The binder, an antibody Fv, covers a patch of helix, strand and loop on a DUF370 domain-containing protein from Fusobacterium, where hydrophobic side chains lie among charged ones.

Target sequence: MYLYLEDDLVIPSSQVILIIDYIHFKNPENASVFSNKEIKNLALGIERSVVVTDRKIYLTGYTTQALFRRAKEFFSIVGGI

Starting design: VH: QVQLQESGPGLVKPSETLSLTCTVSGFSVKKYAWHWVRQAPGKGLEWLGVILKSGTTYYNTPFTSRLTISVDTSKNQFSLKLSSVTAADTAVYYCARNDDNGLDHWGQGTLVTVSS VL: EIVLTQSPDFQSVTPKEKVTITCRASQSVSAYLHWYQQKPDQSPKLLIKHASELDSGIPSRFSGSGSGTDFTLTINSLEAEDAATYYCQQSYDFPYTFGQGTKLEIK

Predicted complex (target, then binder):
């Protein structure tokens, strides 16, 4: 299963550690989850979700619901197997 | 340090195109998203639209057929064109910077009057 | 379109008192709700982002709370310079929308 982000960026679900609302990224109590990873901001002012992977953290303008819907649409096309 | 300044004609005739420019100083126009917001005399704030860093635009529903927002990176400016204006388009027009979901810098505003 | 309804429309207040302004969204906006102050003949000024995050340089007497549909702006000890109109604004979904505004005057 694949997660689809801005600029046609595709992330295999096996690399995804966490998907959260951007508000939780701003909460300092969650800082340890985000330490020592490169941040790539795809949203640039309309941040709504954070995708944490093995290597990077992505800030995206898609809501968590939109990310799951996009992944489900891909899975539904392929996953009839 | 970021400063925004609206400029353009203060008087526009009905049915013509309202054209405004926002000059950005202290930062690069291509690093942020940029909004236009207006306020009719004695009324509240009305969001018109945004241009994202990618060049993608979103417009408020009543304006989708009349509004164009664009960026000129060589002049460090962005602009608004609103076609087919009526008296209902008389307002103070503000440009604003979007940073971290907030509109954190605003121009001083410019009054545009639509009148014969 | 997400409608934001502020309450009250108008309030006359005494300095040093606590002021509370509410904003109700017609559907959930998560915490993507921001507050602006507009003094007469001035541009709006960002006060609070994401319901509760005070913008740089804003006095600590301002605070915000809420998520989902119900939000509150609080001024804990009103100063004369706080006489202004206050707007809430959501950035959860396009089009962005503003509340109708709440005007505070000094008694």
């Amino acid at each position: 299963m694949y997660l689809y982000l801005e600029d046609d960026l595709v992330i295999p679900s096996s690399q995804v550690i966490l998907i959260i609302d951007y508000i939780h990224f701003k909460n300092p109590e969650n800082a340890s989850v985000f330490s020592n990873k490169e941040i790539k901001n795809l949203a640039l002012g309309i941040e709504r979700s954070v995708v944490v992977t093995d290597r990077k953290i992505y800030l995206t303008g898609y809501t968590t619901q939109a990310l799951f819907r996009r992944a489900k649409e891909f899975f539904s096309i392929v996953g009839g197997i | 340090q970021v400063q925004l300044q609206e400029s353009g004609p203060g008087l526009v005739k009905p049915s013509e195109t309202l054209s405004l420019t926002c000059t950005v100083s202290g930062f690069s126009v291509k690093k942020y998203a940029w909004h236009w917001v207006r306020q009719a005399p004695g009324k509240g704030l009305e969001w018109l639209g945004v241009i994202l860093k990618s060049g993608t635009t979103y417009y408020n529903t009543p304006f989708t057929s009349r509004l164009t927002i664009s960026v000129d990176t060589s002049k460090n400016q962005f602009s608004l064109k609103l076609s087919s204006v009526t008296a209902a388009d008389t307002a103070v027009y503000y440009c604003a910077r979007n940073d971290d979901n907030g509109l954190d810098h605003w121009g001083q505003g410019t009054l545009v009057t639509v009148s014969s | 379109e997400i409608v934001l309804t502020q309450s009250p429309d108008f309030q006359s207040v005494t300095p040093k008192e606590k002021v509370t302004i509410t904003c109700r969204a017609s559907q959930s906006v998560s915490a993507y709700l921001h507050w602006y102050q507009q003094k007469p003949d001035q541009s709006p000024k960002l006060l609070i982002k994401h319901a509760s995050e005070l913008d740089s340089g804003i006095p600590s007497r301002f605070s915000g709370s809420g998520s989902g549909t119900d939000f509150t702006l609080t001024i804990n000890s009103l100063e004369a310079e706080d006489a202004a109109t206050y707007y809430c604004q959501q950035s959860y979904d396009f089009p962005y929308t503003f509340g109708q505004g709440t005007k505070l005057e000094i008694k």

Every structure and outcome here is a computer prediction, and none comes from an experiment. Binder residues are marked heavy or light and numbered sequentially along each chain; unmarked residues belong to the target. Each mutant is made from, and compared with, the best design so far.

With heavy L52T, predicted affinity falls. The CDR-H2 leucine rests against target I46, and the smaller, more polar threonine probably covers it less well, although the mutant cannot be placed reliably on the target.

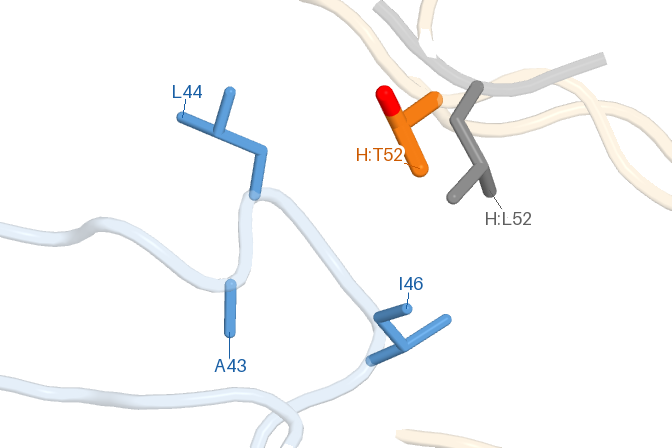
Heavy L52T is shown near target A43, L44 and I46, with the old side chain gray, the new one orange and target residues blue. Throughout, dashed lines are the polar contacts of just the one model drawn; the text goes by what most predictions agree on, which may be fewer bonds.

Heavy N98D, heavy N101P and light S30G together are predicted to diminish binding. Both CDR-H3 asparagines hydrogen-bond to the backbone of the G45–E47 loop, and the serine bonds to D21. The new arrangement is uncertain, but proline, lacking a backbone NH, may suit this loop poorly.

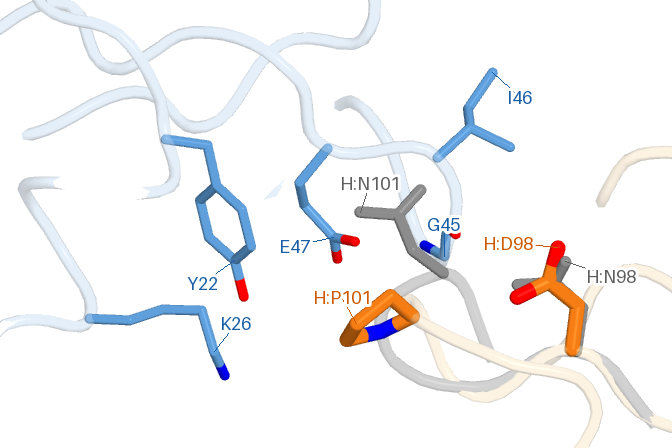
Heavy N101P and N98D are overlaid on the earlier pose beside target G45, I46 and E47.

Combining heavy D100L with light Y32K lowers predicted affinity. The aspartate bonds to Y22 and forms a salt bridge with K26, while the CDR-L1 tyrosine lies across D21, Y22, I23 and R48. No dependable structure results, and losing either set of contacts could be responsible.

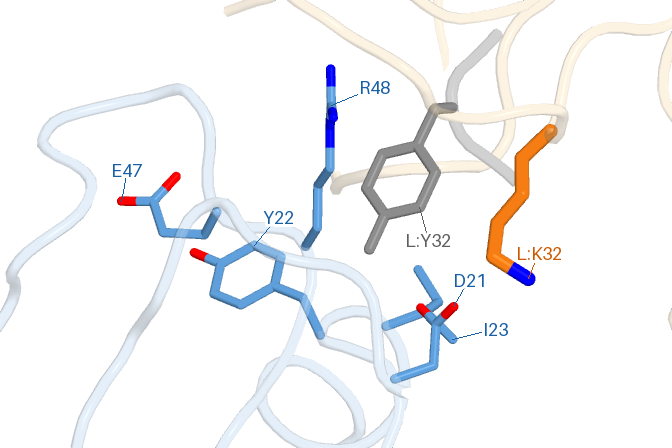
Light Y32K appears with target D21, Y22, I23 and R48.

Predicted affinity also falls with light S91M and Y92F. In CDR-L3, the serine grazes R48, and the tyrosine touches T63 and bonds to R48 through its own backbone. Phenylalanine could keep that bond, so crowding by methionine is plausible, though the mutant's contacts are unresolved.

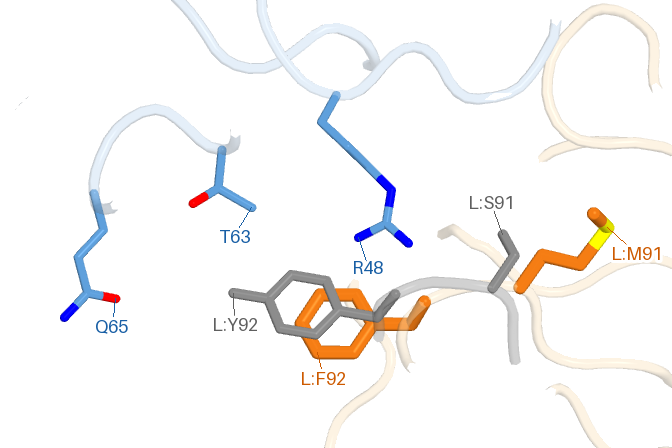
Light Y92F and S91M are drawn with target R48, T63 and Q65.

Heavy N98T is predicted to boost binding and is carried forward. This CDR-H3 position trades a hydrogen bond to the G45 backbone for packing against the same glycine, which a compact, branched side chain may do well. Light H50 loses its packing with K26, and light Y92 with T63, so the contacts explain the gain only partly.

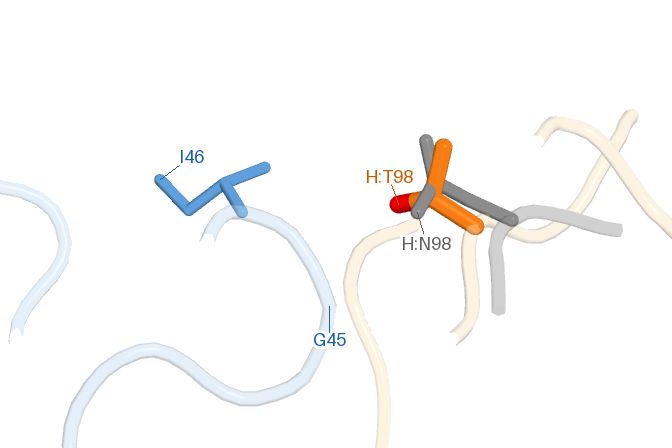
Heavy N98T is shown beside target G45 and I46.

With light F94Y, predicted affinity falls sharply. The CDR-L3 phenylalanine only brushes I46, and the mutant has no trustworthy placement. The contacts do not explain why an added hydroxyl costs so much.

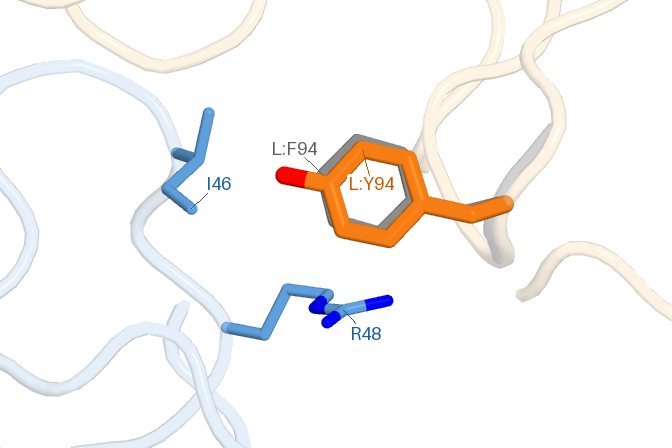
Light F94Y is overlaid on the earlier pose near target I46 and R48.

Light S30W is predicted to diminish binding greatly. This CDR-L1 serine now just skims D21 and I23. Tryptophan may be too large for the site, though no reliable structure confirms a clash.

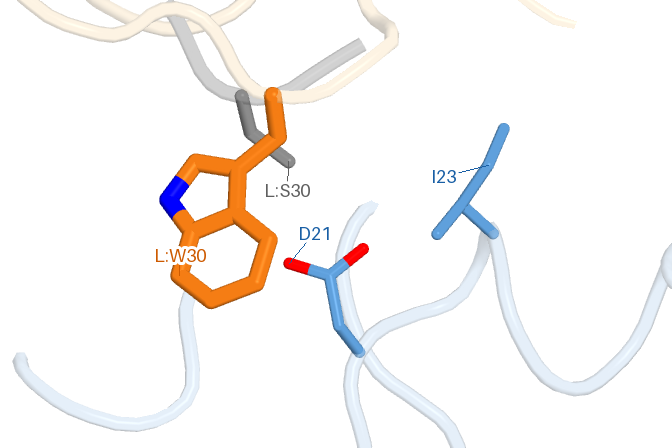
Light S30W appears beside target D21 and I23.

Heavy D100Y with light S30H and Y92D brings a steep fall in predicted affinity. The changes remove the aspartate that pairs with K26, add bulk near D21 and I23, and put a charge on the residue whose backbone holds R48. The new contacts are unclear, but the missing salt bridge is a candidate, as with heavy D100L.

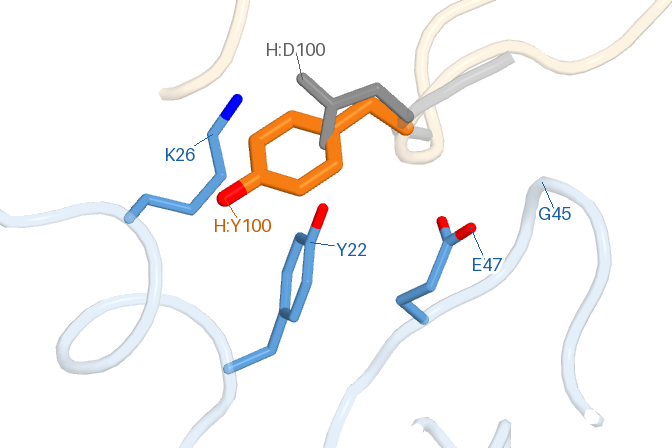
Heavy D100Y is overlaid on the earlier pose with target Y22, K26 and E47.

Heavy S54H, T98H and N101K together cut predicted affinity severely. The serine has no lasting target contact, whereas the threonine and asparagine fit closely against the G45–E47 loop. Larger residues may not fit there, and the mutant finds no clear binding position.

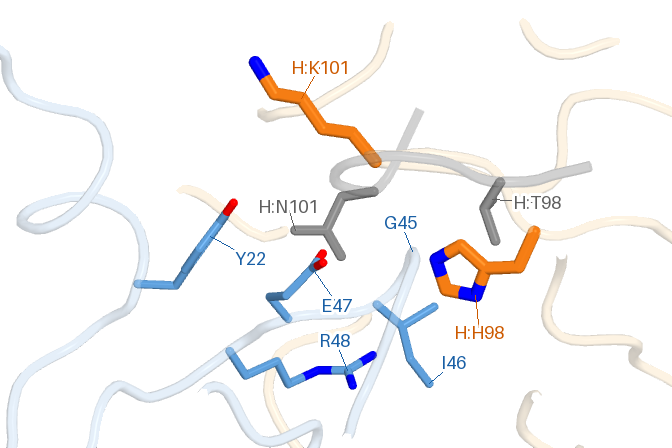
Heavy N101K and T98H are drawn with target G45, I46 and E47.

Predicted affinity rises with heavy S54D plus light Y92Q and Y96W, and all three are kept. The glutamine preserves the backbone bond to R48. Neither the aspartate nor the tryptophan touches the target steadily, although light Y96 previously grazed I46. Nearby, heavy K53 leaves L44 to form a salt bridge with D7 and a hydrogen bond to the L42 backbone, and light K49 no longer sits close to the like-charged K26. These indirect shifts may account for the gain, which cannot be assigned to any single change.

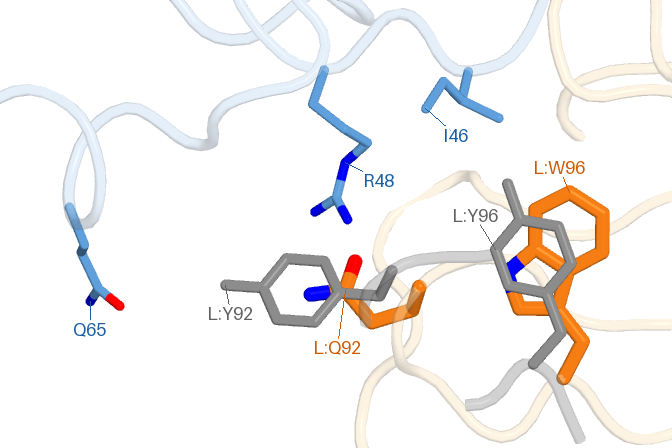
Light Y92Q and Y96W are shown with target I46, R48 and Q65.

Heavy T98I and N101V with light S91L are predicted to diminish binding markedly. Valine cannot offer the asparagine's side-chain bond to the E47 backbone, and the other changes add bulk beside G45 and R48. Any of these could matter, since the complex is left poorly defined.

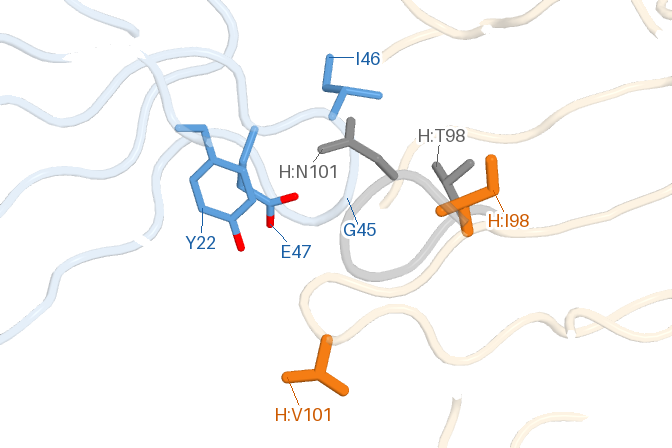
Heavy N101V and T98I are overlaid on the earlier pose near target G45, I46 and E47.

Pairing heavy N101T with light E53Q makes predicted affinity fall steeply. The shorter threonine may not reach the E47 backbone, and glutamine lacks the charge that ties this CDR-L2 position to K26. Both explanations are tentative without a settled structure.

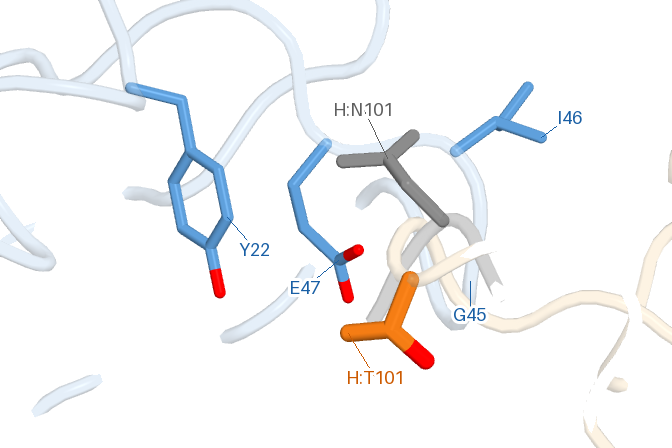
Heavy N101T is overlaid on the earlier pose with target Y22, G45, I46 and E47.

Heavy L52Y lowers predicted affinity. Tyrosine still lies against I46, and heavy A33 and T98 now touch it too, so the contacts do not explain the loss. Taken with the threonine result, this suggests that leucine's size and shape suit the site.

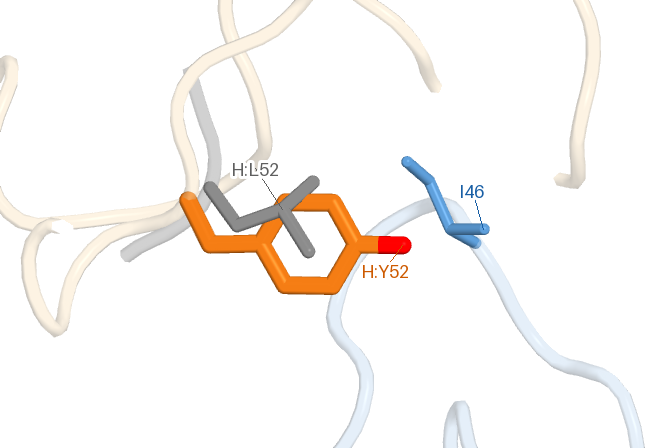
Heavy L52Y appears beside target I46.

Heavy Y32F with light A31Q leaves predicted affinity essentially unchanged, and neither is kept. The CDR-H1 ring still meets L44, suggesting that its hydroxyl is dispensable, and glutamine touches I23 as alanine does. Light K49 again lies near K26.

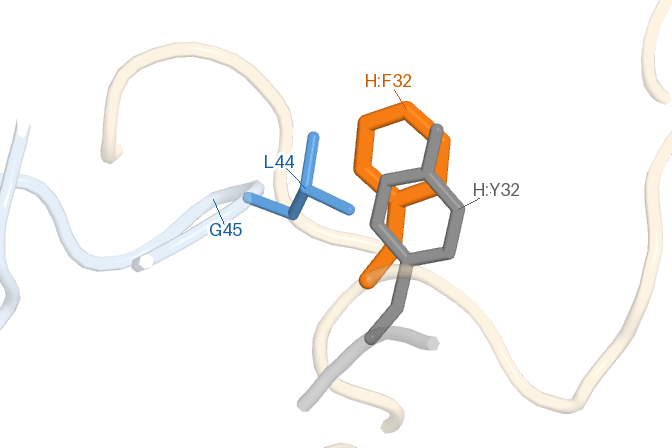
Heavy Y32F is drawn with target L44 and G45.

With heavy N101W, predicted affinity falls a long way. The asparagine pairs backbone to backbone with G45, touches I46 and bonds to the E47 backbone, whereas the tryptophan mutant cannot be positioned with confidence. Made alone, this change shows that the position is sensitive, probably because it needs a small polar group.

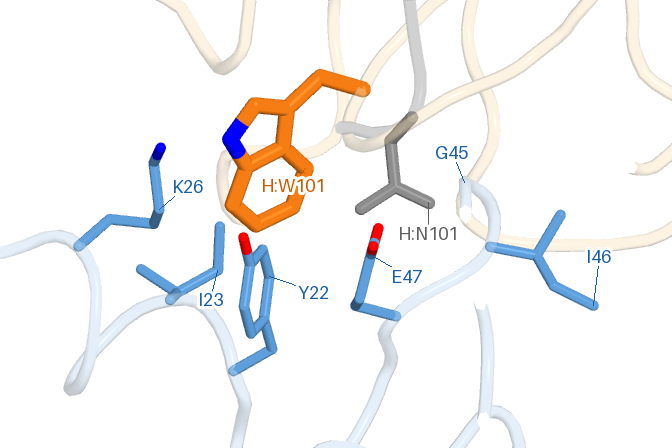
Heavy N101W is overlaid on the earlier pose among target Y22, G45, I46 and E47.

Heavy D104L and light A31G are predicted to boost binding, and both enter the best design so far. Heavy position 104 has no steady target contact before or after, and glycine touches I23 less than alanine does. However, light Y32 gains a hydrogen bond to the I23 backbone, heavy A33 meets I46, and heavy K53 meets E6. Removing the methyl group may let the neighboring tyrosine settle closer, but an indirect effect of the leucine is also possible.

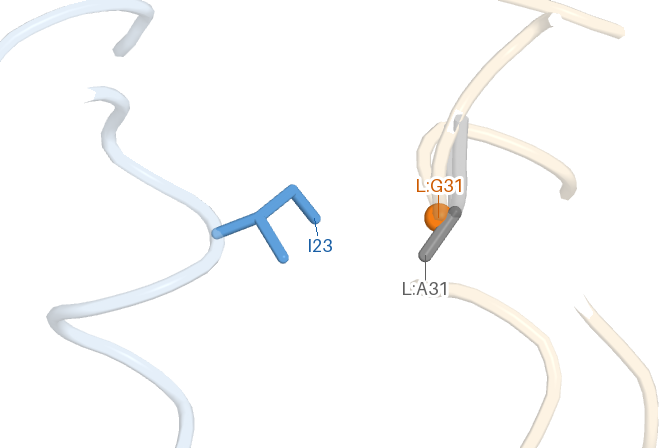
Light A31G is shown beside target I23.

Light Y32F and E53D produce a large fall in predicted affinity. Phenylalanine rests on Y22 and I23 but loses the tyrosine's hydrogen bonds to D21 and the backbone of Y22, I23 and R48. The shorter aspartate scarcely reaches K26, giving up the salt bridge. Either loss could be responsible.

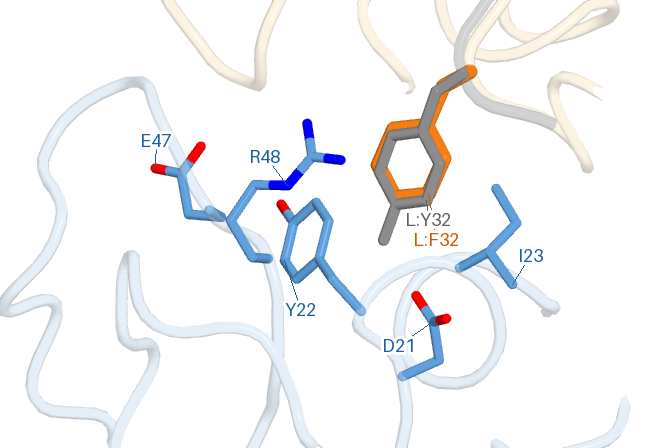
Light Y32F appears with target D21, Y22, I23 and R48.

Heavy K31F, K53R and N101H are predicted to diminish binding substantially. Phenylalanine grazes L44 as lysine does, arginine keeps the bonds to D7 and L42 but leaves E6, and histidine retains the bonds to G45 and E47 while adding packing with Y22 and E47. Light Y32 and Q92, however, both lose their hold on R48. The larger histidine may disturb that part of the site, though its effect is not isolated.

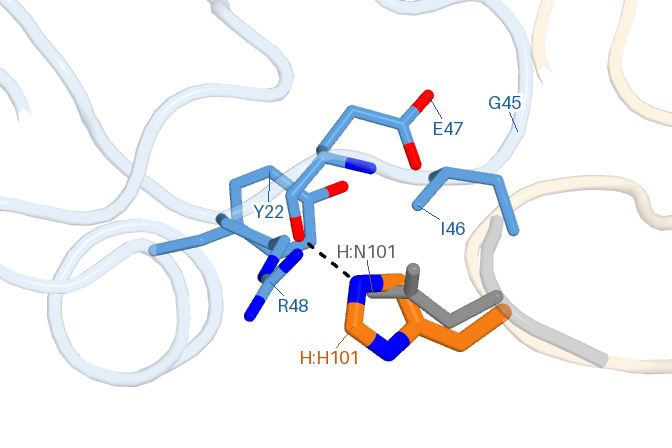
Heavy N101H is drawn with target Y22, G45, I46, E47 and R48.

The best design overall carries heavy S54D, N98T and D104L with light A31G, Y92Q and Y96W. Its predicted affinity is far above that of the start, and its interface is modelled with confidence.

Final design: VH: QVQLQESGPGLVKPSETLSLTCTVSGFSVKKYAWHWVRQAPGKGLEWLGVILKDGTTYYNTPFTSRLTISVDTSKNQFSLKLSSVTAADTAVYYCARTDDNGLLHWGQGTLVTVSS VL: EIVLTQSPDFQSVTPKEKVTITCRASQSVSGYLHWYQQKPDQSPKLLIKHASELDSGIPSRFSGSGSGTDFTLTINSLEAEDAATYYCQQSQDFPWTFGQGTKLEIK

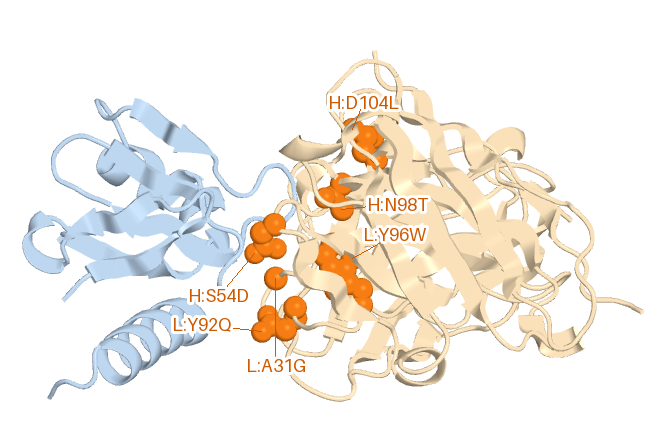
The whole final complex shows the target in pale blue and the binder in pale orange, with side chains that differ from the start as orange spheres.

The predictions favor a binder that meets the backbone of the G45–E47 loop with compact polar residues, heavy T98 and N101, both hydrogen-bonded to it in the final model. Hydrophobic groups surround them, with heavy A33 and light W96 on I46 and the heavy Y32 ring on L44; leucine is preferred at heavy 52. Light Y32 links the D21–I23 stretch to R48, which the backbone of light Q92 also holds. Charges are matched by heavy D100 and light E53 at K26, and by heavy K53 at D7. The predictions disfavor tryptophan at heavy 101 or light 30 and tyrosine at light 94. On the less direct evidence of combined changes, they also disfavor enlarging light S91, removing the light Y32 hydroxyl and giving up either salt bridge to K26.